# Side-chain substitutions in a minibinder against Legionella Endonuclease V

A tyrosine on a surface loop is the landmark of the site examined here on Endonuclease V from Legionella, offering both an aromatic face for packing and a hydroxyl for hydrogen bonding. The binder is a helical protein of 84 residues. All structures and changes in binding are computed, not measured.

Target sequence: MNFINPPNLVTDNQFNTQQAIHYQNEWANLIRTEEIKQRIKTVAGLDIAYDLESNRAFAIAVVLDAESLAILEVKKAMSAIEVPYRSGFLSFRELPSLVKAINQLAIKPDLIVCDGQGMAHPRRFGLACHLGLTYDTPTIGCGKTKLYGRHEQPGKNRGDFSYLYDNKENIIGCVLRTRTQVNPVYISVGHKITLAAAREWILRLSPKYRIPETTRIADRLADEFKLAVKC

Starting design: GKKEKERALKKHQKAEAKAEKLLDQTEAAEIGSKKAAKLLVKLEKQVKILESLVEKHSSKHHKKAASITERFFGQFMFLFKQNQ

This is the structural model for those sequences.
Amino acid sequence: MNFINPPNLVTDNQFNTQQAIHYQNEWANLIRTEEIKQRIKTVAGLDIAYDLESNRAFAIAVVLDAESLAILEVKKAMSAIEVPYRSGFLSFRELPSLVKAINQLAIKPDLIVCDGQGMAHPRRFGLACHLGLTYDTPTIGCGKTKLYGRHEQPGKNRGDFSYLYDNKENIIGCVLRTRTQVNPVYISVGHKITLAAAREWILRLSPKYRIPETTRIADRLADEFKLAVKC
Amino acid sequence: GKKEKERALKKHQKAEAKAEKLLDQTEAAEIGSKKAAKLLVKLEKQVKILESLVEKHSSKHHKKAASITERFFGQFMFLFKQNQ
């Protein structure tokens, strides 16, 4: 499977939405919601900073120790933006740049946490799903805002959560309060993990801030990378 | 110059506030209802205003406008998919 550069996504400088929908619908059938089979020692975080003026993406892959949250490895990649932003198709825009950073890693992460959705997506195939298939690796989607679904408000205390439902009342994720009385985050399975395990991992990775350390660190490093190059 | 940027910012903030209110209403709307359809039309109008203003006047508002646009797309797919 060519998950990175599938054919016919861009023709005549236009994004082919119908082809992208076809890939998402086909690839969603490959996603596995299952217990993690190995001990998680390392967790990767990913982010991209964009400079639209120069048409460049600044991608970061960071690997943390799963227990201490210490940074074990950081990789960077700069690339051209070749896919426009289209709602529901984030992964086609971001994956090529993220892959360039991830492929440099000496440490193969046991778990990847993505700033974006997993199965909590209209076609059940968000960024975390796409990355999980690409690397055959457990992945979690942890979004700062909701893309798709309905939920009740979770309780106000750290660890409180509510389920996120699609329009046929199937569970597609959860809404988790990582910090008491702070806005929740939106969690969904990417690949090779259960929703319960994903929720527990996001709590472990968010000991102090609303946003898990994987995403928080990657975001800061991506912004710093962009600023350093623009000088 | 500066007055034009201030007018654009005010218009952008007004559209954001109205869009967020409409998004909250769509969260409660029944799938396939006439009310849901009317809310989506009103919401799309606000989203188009936000997109136009972001293109012309401020990259700083990309994150908020992008979030609202994503939520609109999500609400549209949630409420519309019943008819496919």

In the starting model, helix 3 of the binder supplies most of the interface. Its Glu70 hydrogen-bonds to that tyrosine, target Tyr85, while its His62, Phe73, Met77 and Phe78 rest against target loops. From helix 1, binder Glu27 forms a salt bridge with target Lys146. Each mutant is compared with the incumbent, the best design up to that point.

## 1. E70D and F73I

Together, E70D and F73I improve predicted binding. On helix 3, Asp70 keeps the hydrogen bond that Glu70 makes to target Tyr85 and adds side-chain and backbone hydrogen bonds to target Ser87. Binder Ile73 still touches Ser87 but gives up the phenylalanine's packing against target Gly88 and Pro122. The shorter acid may fit this loop better, although the two effects are not separated. Both substitutions are carried forward.

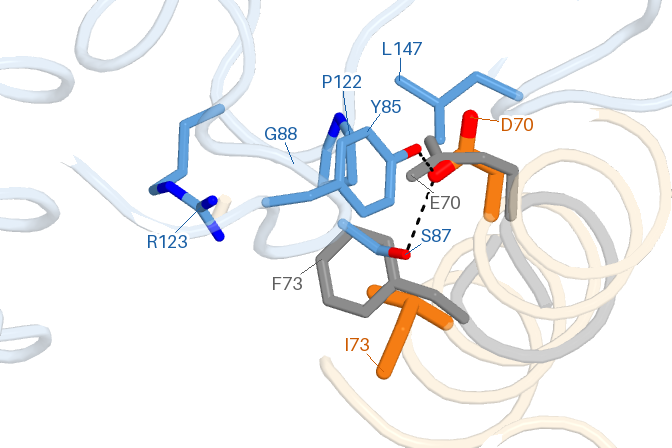
E70D and F73I near target Tyr85, Ser87 and Pro122, with old side chains gray, new ones orange and target residues blue. The close-ups each come from a single predicted structure, whose polar contacts are dashed; the text goes by what most predictions agree on, which may be fewer bonds.

## 2. E27N and L79K

With E27N and L79K, predicted affinity for the target worsens sharply. In the incumbent, Glu27 pairs with target Lys146, and Leu79 on helix 3 only grazes target Arg150. The mutant cannot be placed reliably on the target. Removing an acid and adding a lysine beside these basic residues is plausibly unfavorable, and neither substitution is kept.

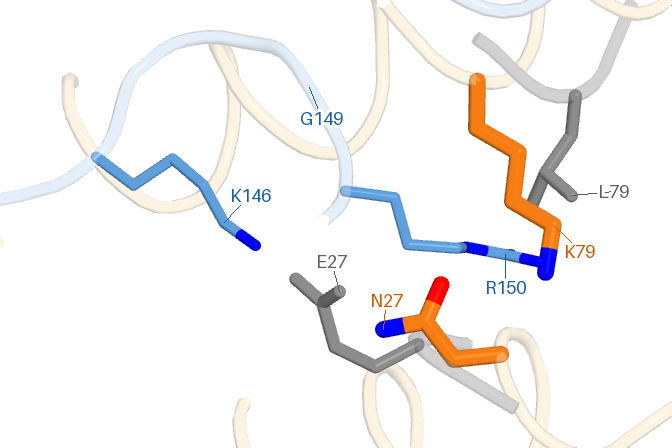
E27N and L79K, overlaid on the incumbent's pose beside target Lys146 and Arg150.

## 3. E27H and Q82L

For E27H and Q82L, the computed verdict is a loss. Binder His27 replaces the salt bridge to target Lys146 with a hydrogen bond and packing, and Leu82 on helix 3 lacks the backbone hydrogen bond from Gln82 to target Lys168. Among other changes, binder Lys63 gains a salt bridge with target Asp47, while binder Ser67 loses its hydrogen bond to target Thr145. The missing charge at position 27 may contribute. The incumbent stays.

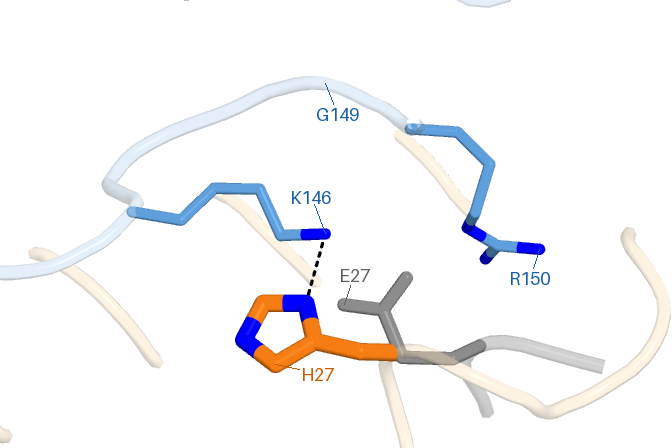
E27H with target Lys146, Gly149 and Arg150.

## 4. S67D and G74K

Against the incumbent, the S67D and G74K mutant is predicted to bind far more weakly. Both positions lie on helix 3, where Ser67 hydrogen-bonds to target Thr145 and Gly74 lightly brushes target Leu147 and Tyr148. No dependable pose emerges, perhaps because this face of the helix leaves little room for larger, charged side chains. The pair is dropped.

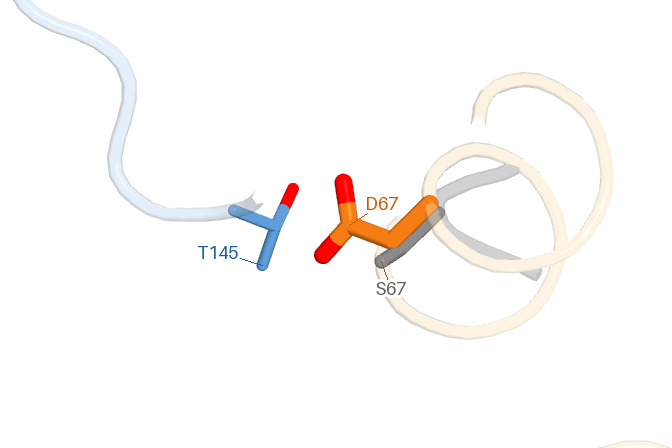
S67D, overlaid on the incumbent's pose beside target Thr145.

## 5. A66L and L79F

The modelled affinity of the A66L and L79F mutant comes out far behind the incumbent's. On helix 3, Ala66 rests against target Tyr85 and Leu79 skims target Arg150. The mutant adopts a different pose, in which neither replacement holds a steady target contact. Added bulk at either position could be responsible, and neither substitution is retained.

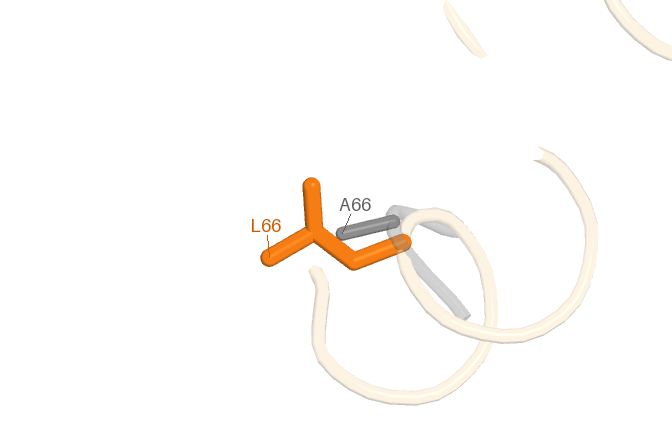
A66L, with the old binder overlaid on the new pose and no target residue near enough to draw.

## 6. A17D and D70E

Combining A17D with D70E greatly weakens predicted binding. Position 17, on helix 1, has no steady target contact in either form. Binder Glu70 keeps a hydrogen bond to target Tyr85 and reaches the Gly88 backbone, but lacks the aspartate's hydrogen bonds to Ser87. The pose shifts, bringing binder Glu51 to that loop and breaking the links from helix 1 to target Lys146 and Arg150. This fits a preference for aspartate, though A17D could act indirectly. The incumbent stands.

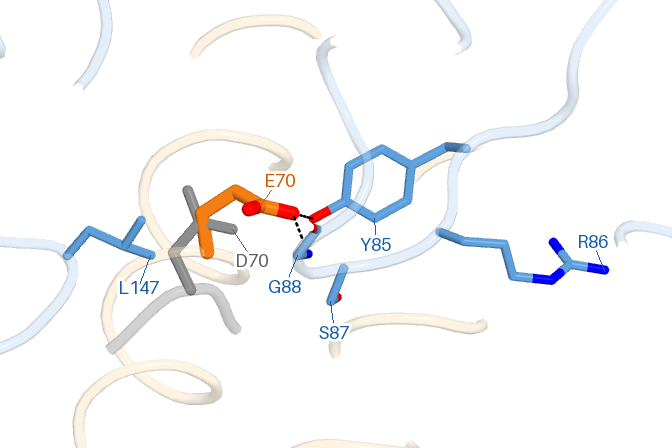
D70E with target Tyr85, Ser87, Gly88 and Leu147.

## 7. S67K and D70I

With S67K and D70I, expected affinity worsens greatly, and the model finds no convincing placement. The substitutions remove the helix 3 side chains that hydrogen-bond to target Thr145 (Ser67) and to target Tyr85 and Ser87 (Asp70). Lysine is much longer than serine and isoleucine has a nonpolar side chain, so either could disrupt the fit. Both are discarded.

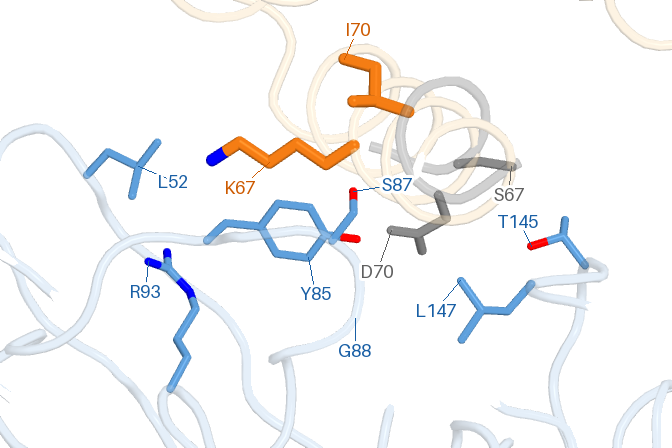
S67K and D70I, overlaid on the incumbent's pose near target Tyr85, Ser87 and Thr145.

## 8. I73R and Q84E

For I73R and Q84E, the predicted verdict is a large loss. In the incumbent, Ile73 lies against target Ser87, and the terminal Gln84 makes only glancing contact with target Pro122, Tyr148 and Asn167. The mutant has no reliable pose. Repulsion between binder Arg73 and nearby target Arg123 is one possible cause, but Q84E cannot be excluded. Neither is kept.

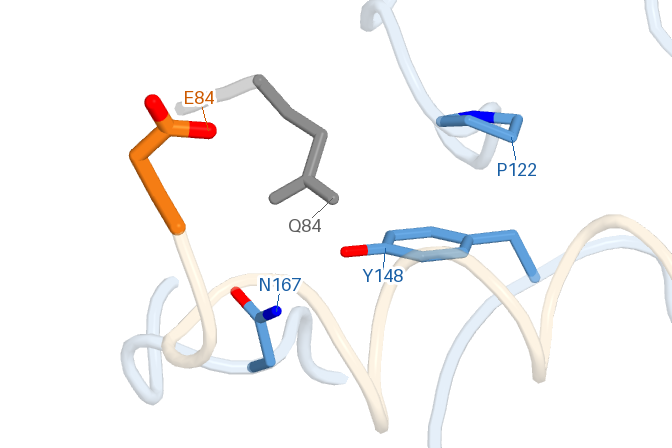
Q84E, overlaid on the incumbent's pose near target Pro122, Tyr148 and Asn167.

## 9. A66M and I73Y

Against the incumbent, A66M with I73Y gives stronger predicted binding. Binder Met66 contacts target Tyr85, as alanine does. Binder Tyr73 keeps the contact with target Ser87, recovers the packing against Gly88 and Pro122 seen with the original phenylalanine, and adds a hydrogen bond to target Arg123. A ring with a polar tip appears to suit this spot, although methionine may share the credit. This mutant becomes the incumbent.

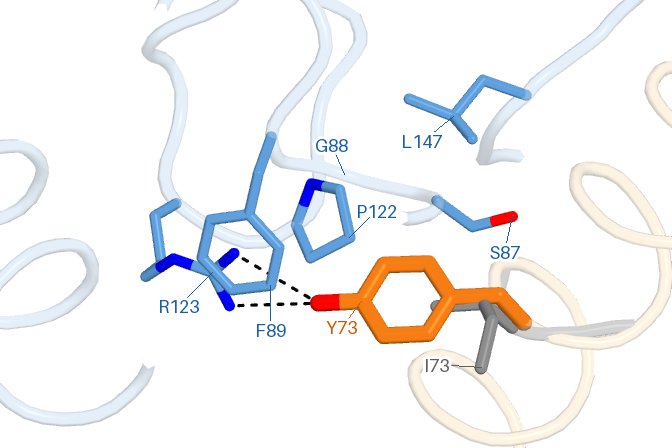
I73Y with target Ser87, Gly88, Pro122 and Arg123.

## 10. E27N and D70I

The computed affinity of the E27N and D70I mutant comes out far behind, with no credible pose. The binder loses two acids: Glu27, which pairs with target Lys146, and Asp70, which hydrogen-bonds to target Tyr85 and Ser87. Each substitution has already appeared in a large predicted loss, but never alone, so their shares are unresolved. The incumbent is unchanged.

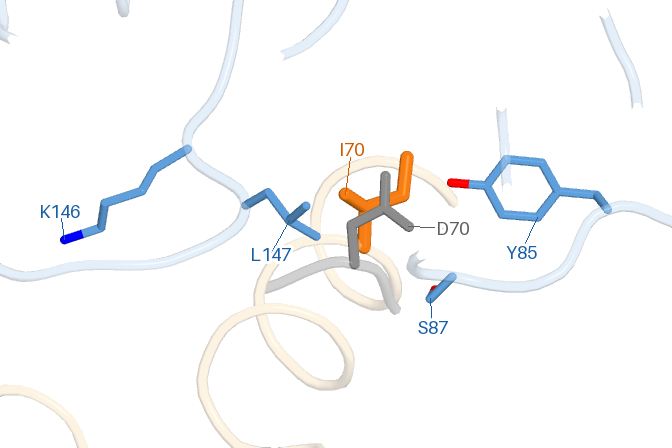
D70I, overlaid on the incumbent's pose near target Tyr85, Ser87 and Leu147.

## 11. D70L and L79I

D70L with L79I severely weakens predicted binding, and the complex cannot be modelled with confidence. L79I is a conservative change at the rim of the interface, near target Arg150. Binder Leu70 resembles aspartate in shape but lacks the oxygens that engage target Tyr85 and Ser87, making it the likelier cause. Neither substitution is adopted.

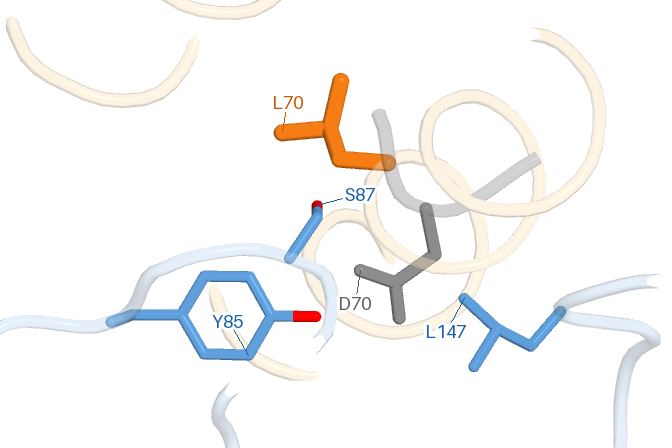
D70L, overlaid on the incumbent's pose near target Tyr85, Ser87 and Leu147.

## 12. K56A

With K56A, predicted affinity for the target is roughly maintained. Lys56, on helix 2 of the binder, leans against target Leu52, whereas alanine makes no lasting contact. That packing therefore seems to contribute little. The incumbent keeps its lysine.

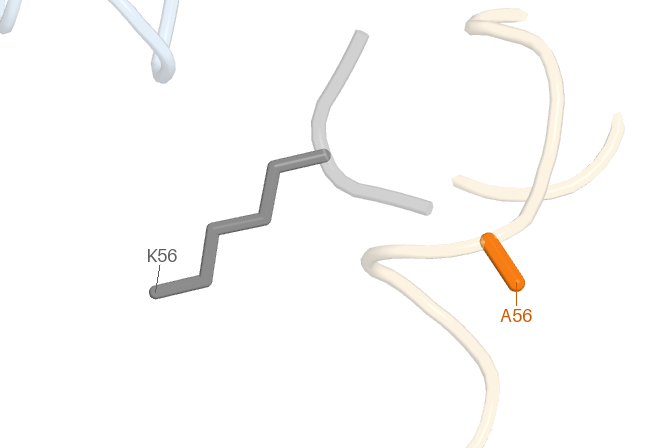
K56A, with the old binder overlaid on the new pose and no target residue near enough to draw.

## 13. D70W

For D70W, the computed verdict is a heavy loss, and no trustworthy pose remains. This single substitution isolates binder position 70. Aspartate hydrogen-bonds to target Tyr85 and Ser87 while sitting against Leu147, and a bulky indole probably can neither fit that space nor reproduce those bonds. Asp70 stays.

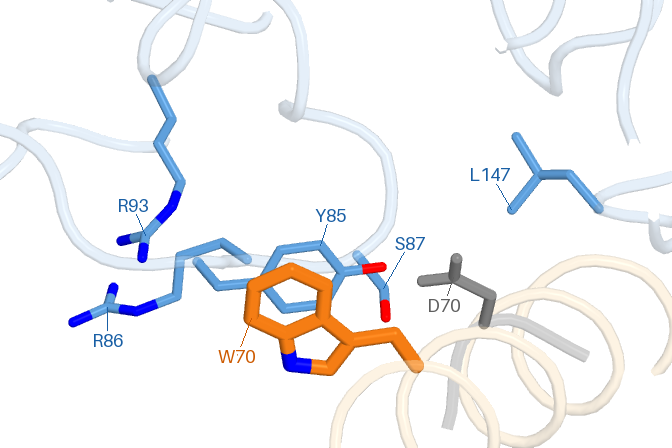
D70W, overlaid on the incumbent's pose near target Tyr85, Ser87, Arg93 and Leu147.

## 14. E27Q and D70V

Against the incumbent, E27Q with D70V gives far weaker predicted binding and no well-defined pose. Binder Gln27 has the length of glutamate without the charge that pairs with target Lys146. Binder Val70 is compact, but its side chain cannot hydrogen-bond to target Tyr85 or Ser87. Since neither adds much bulk, lost polar interactions are a plausible explanation. The pair is set aside.

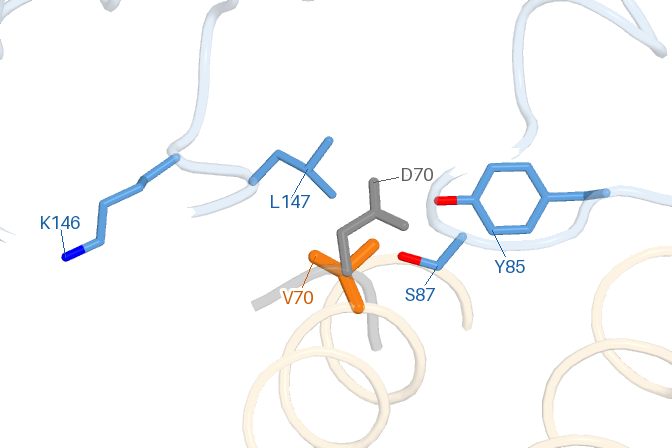
D70V with target Tyr85, Ser87, Lys146 and Leu147.

## 15. D70Q and Y73L

The expected affinity of the D70Q and Y73L mutant comes out far behind, and its placement is uncertain. Binder Gln70 is polar, but longer than aspartate and uncharged. Binder Leu73 lacks both the ring that covers target Gly88 and Pro122 and the hydroxyl that can reach target Arg123. Polarity alone may not suffice at position 70, though losing the tyrosine confounds that reading. The incumbent holds.

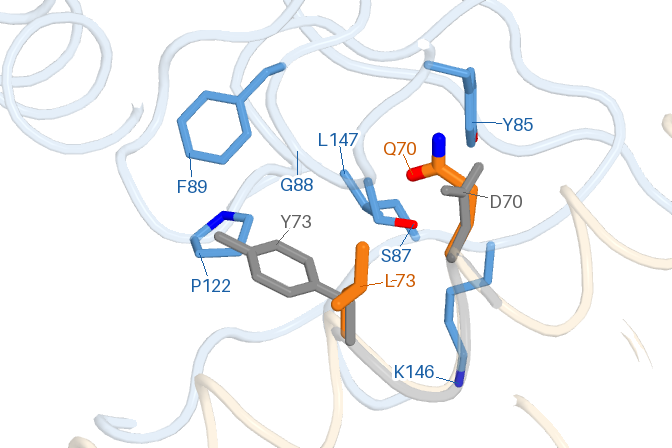
D70Q and Y73L, overlaid on the incumbent's pose near target Tyr85, Ser87, Gly88 and Pro122.

## 16. L79D and K81S

L79D with K81S greatly weakens predicted binding. The pose shifts, and binder Asp79 trades leucine's faint contact with target Arg150 for hydrogen bonds and packing with target Tyr148 and Asn167. Position 81, also on helix 3, has no steady contact before or after. Binder Glu55 and Lys63 gain salt bridges, while binder Thr26 and Glu27 lose their bonds to the target's Lys146 and Arg150 loop. These mixed changes do not explain so large a loss. Neither substitution is kept.

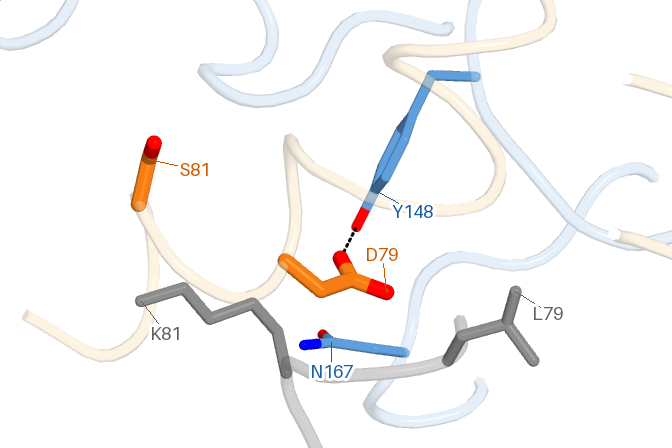
L79D and K81S near target Tyr148 and Asn167, with the old binder overlaid on the new pose.

## 17. K81E

K81E improves predicted binding. Where binder Lys81 has no steady partner, Glu81 hydrogen-bonds to target Tyr148 and Asn167 and lies against Tyr148. The pose shifts: binder Glu27 exchanges its salt bridge with target Lys146 for one with Arg150, the backbone bonds from helix 1 to Arg150 are lost, and binder Glu51 meets target Tyr85 and Arg86. Glutamate plausibly suits the hydroxyl and amide donors it faces, but Asp79 reaches the same pair in a losing mutant, so placement probably matters too. K81E is carried forward.

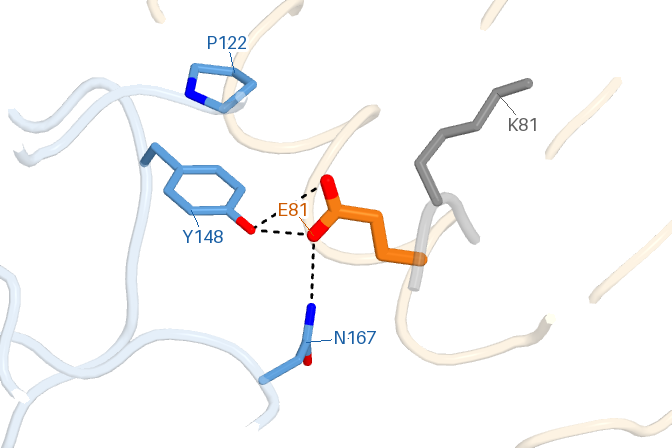
K81E with target Pro122, Tyr148 and Asn167.

## The final design and the preferences of the site

The best design is mutant 17, which differs from the start by A66M, E70D, F73Y and K81E and is predicted to bind far better.

Final design: GKKEKERALKKHQKAEAKAEKLLDQTEAAEIGSKKAAKLLVKLEKQVKILESLVEKHSSKHHKKAMSITDRFYGQFMFLFEQNQ

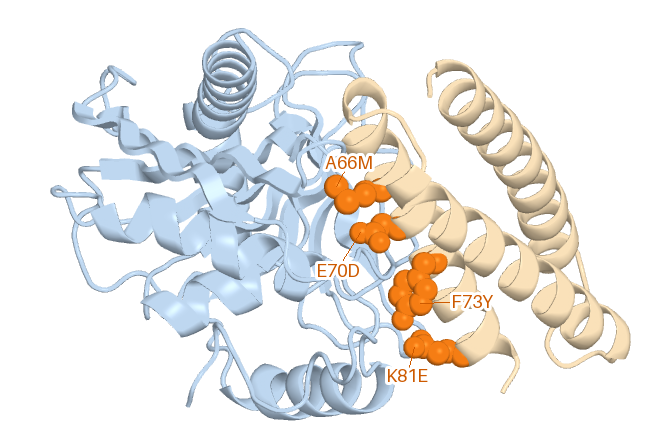
The final complex, with the target pale blue, the binder pale orange and side chains that differ from the start as orange spheres.

Helix 3 carries most of the confidently modelled final interface. Target Tyr85 is surrounded by binder Met66, Thr69 and Asp70, together with Glu51, Val54 and Glu55 from helix 2. In this pose Asp70 hydrogen-bonds to target Tyr85 and the Gly88 backbone, while Glu51 engages target Ser87.

The predictions favor a short acid at binder position 70, a ring with a polar tip at 73, and glutamate at 81 facing target Tyr148 and Asn167. On evidence from paired substitutions only, they also favor methionine at 66, a small polar residue at 67 beside target Thr145, and an acid at 27 near target Lys146 and Arg150. Other supports are modelled but untested: binder Met77 and Phe78 provide hydrophobic packing against target Pro122 and the Tyr148 region, and binder Lys63 pairs with target Asp47 and Asp219.

The predictions disfavor hydrophobic or larger side chains at position 70. More tentatively, they argue against positive charge at 73, larger charged residues at 67 and 74, and replacing Leu79, since every mutant carrying one of these changes falls far behind.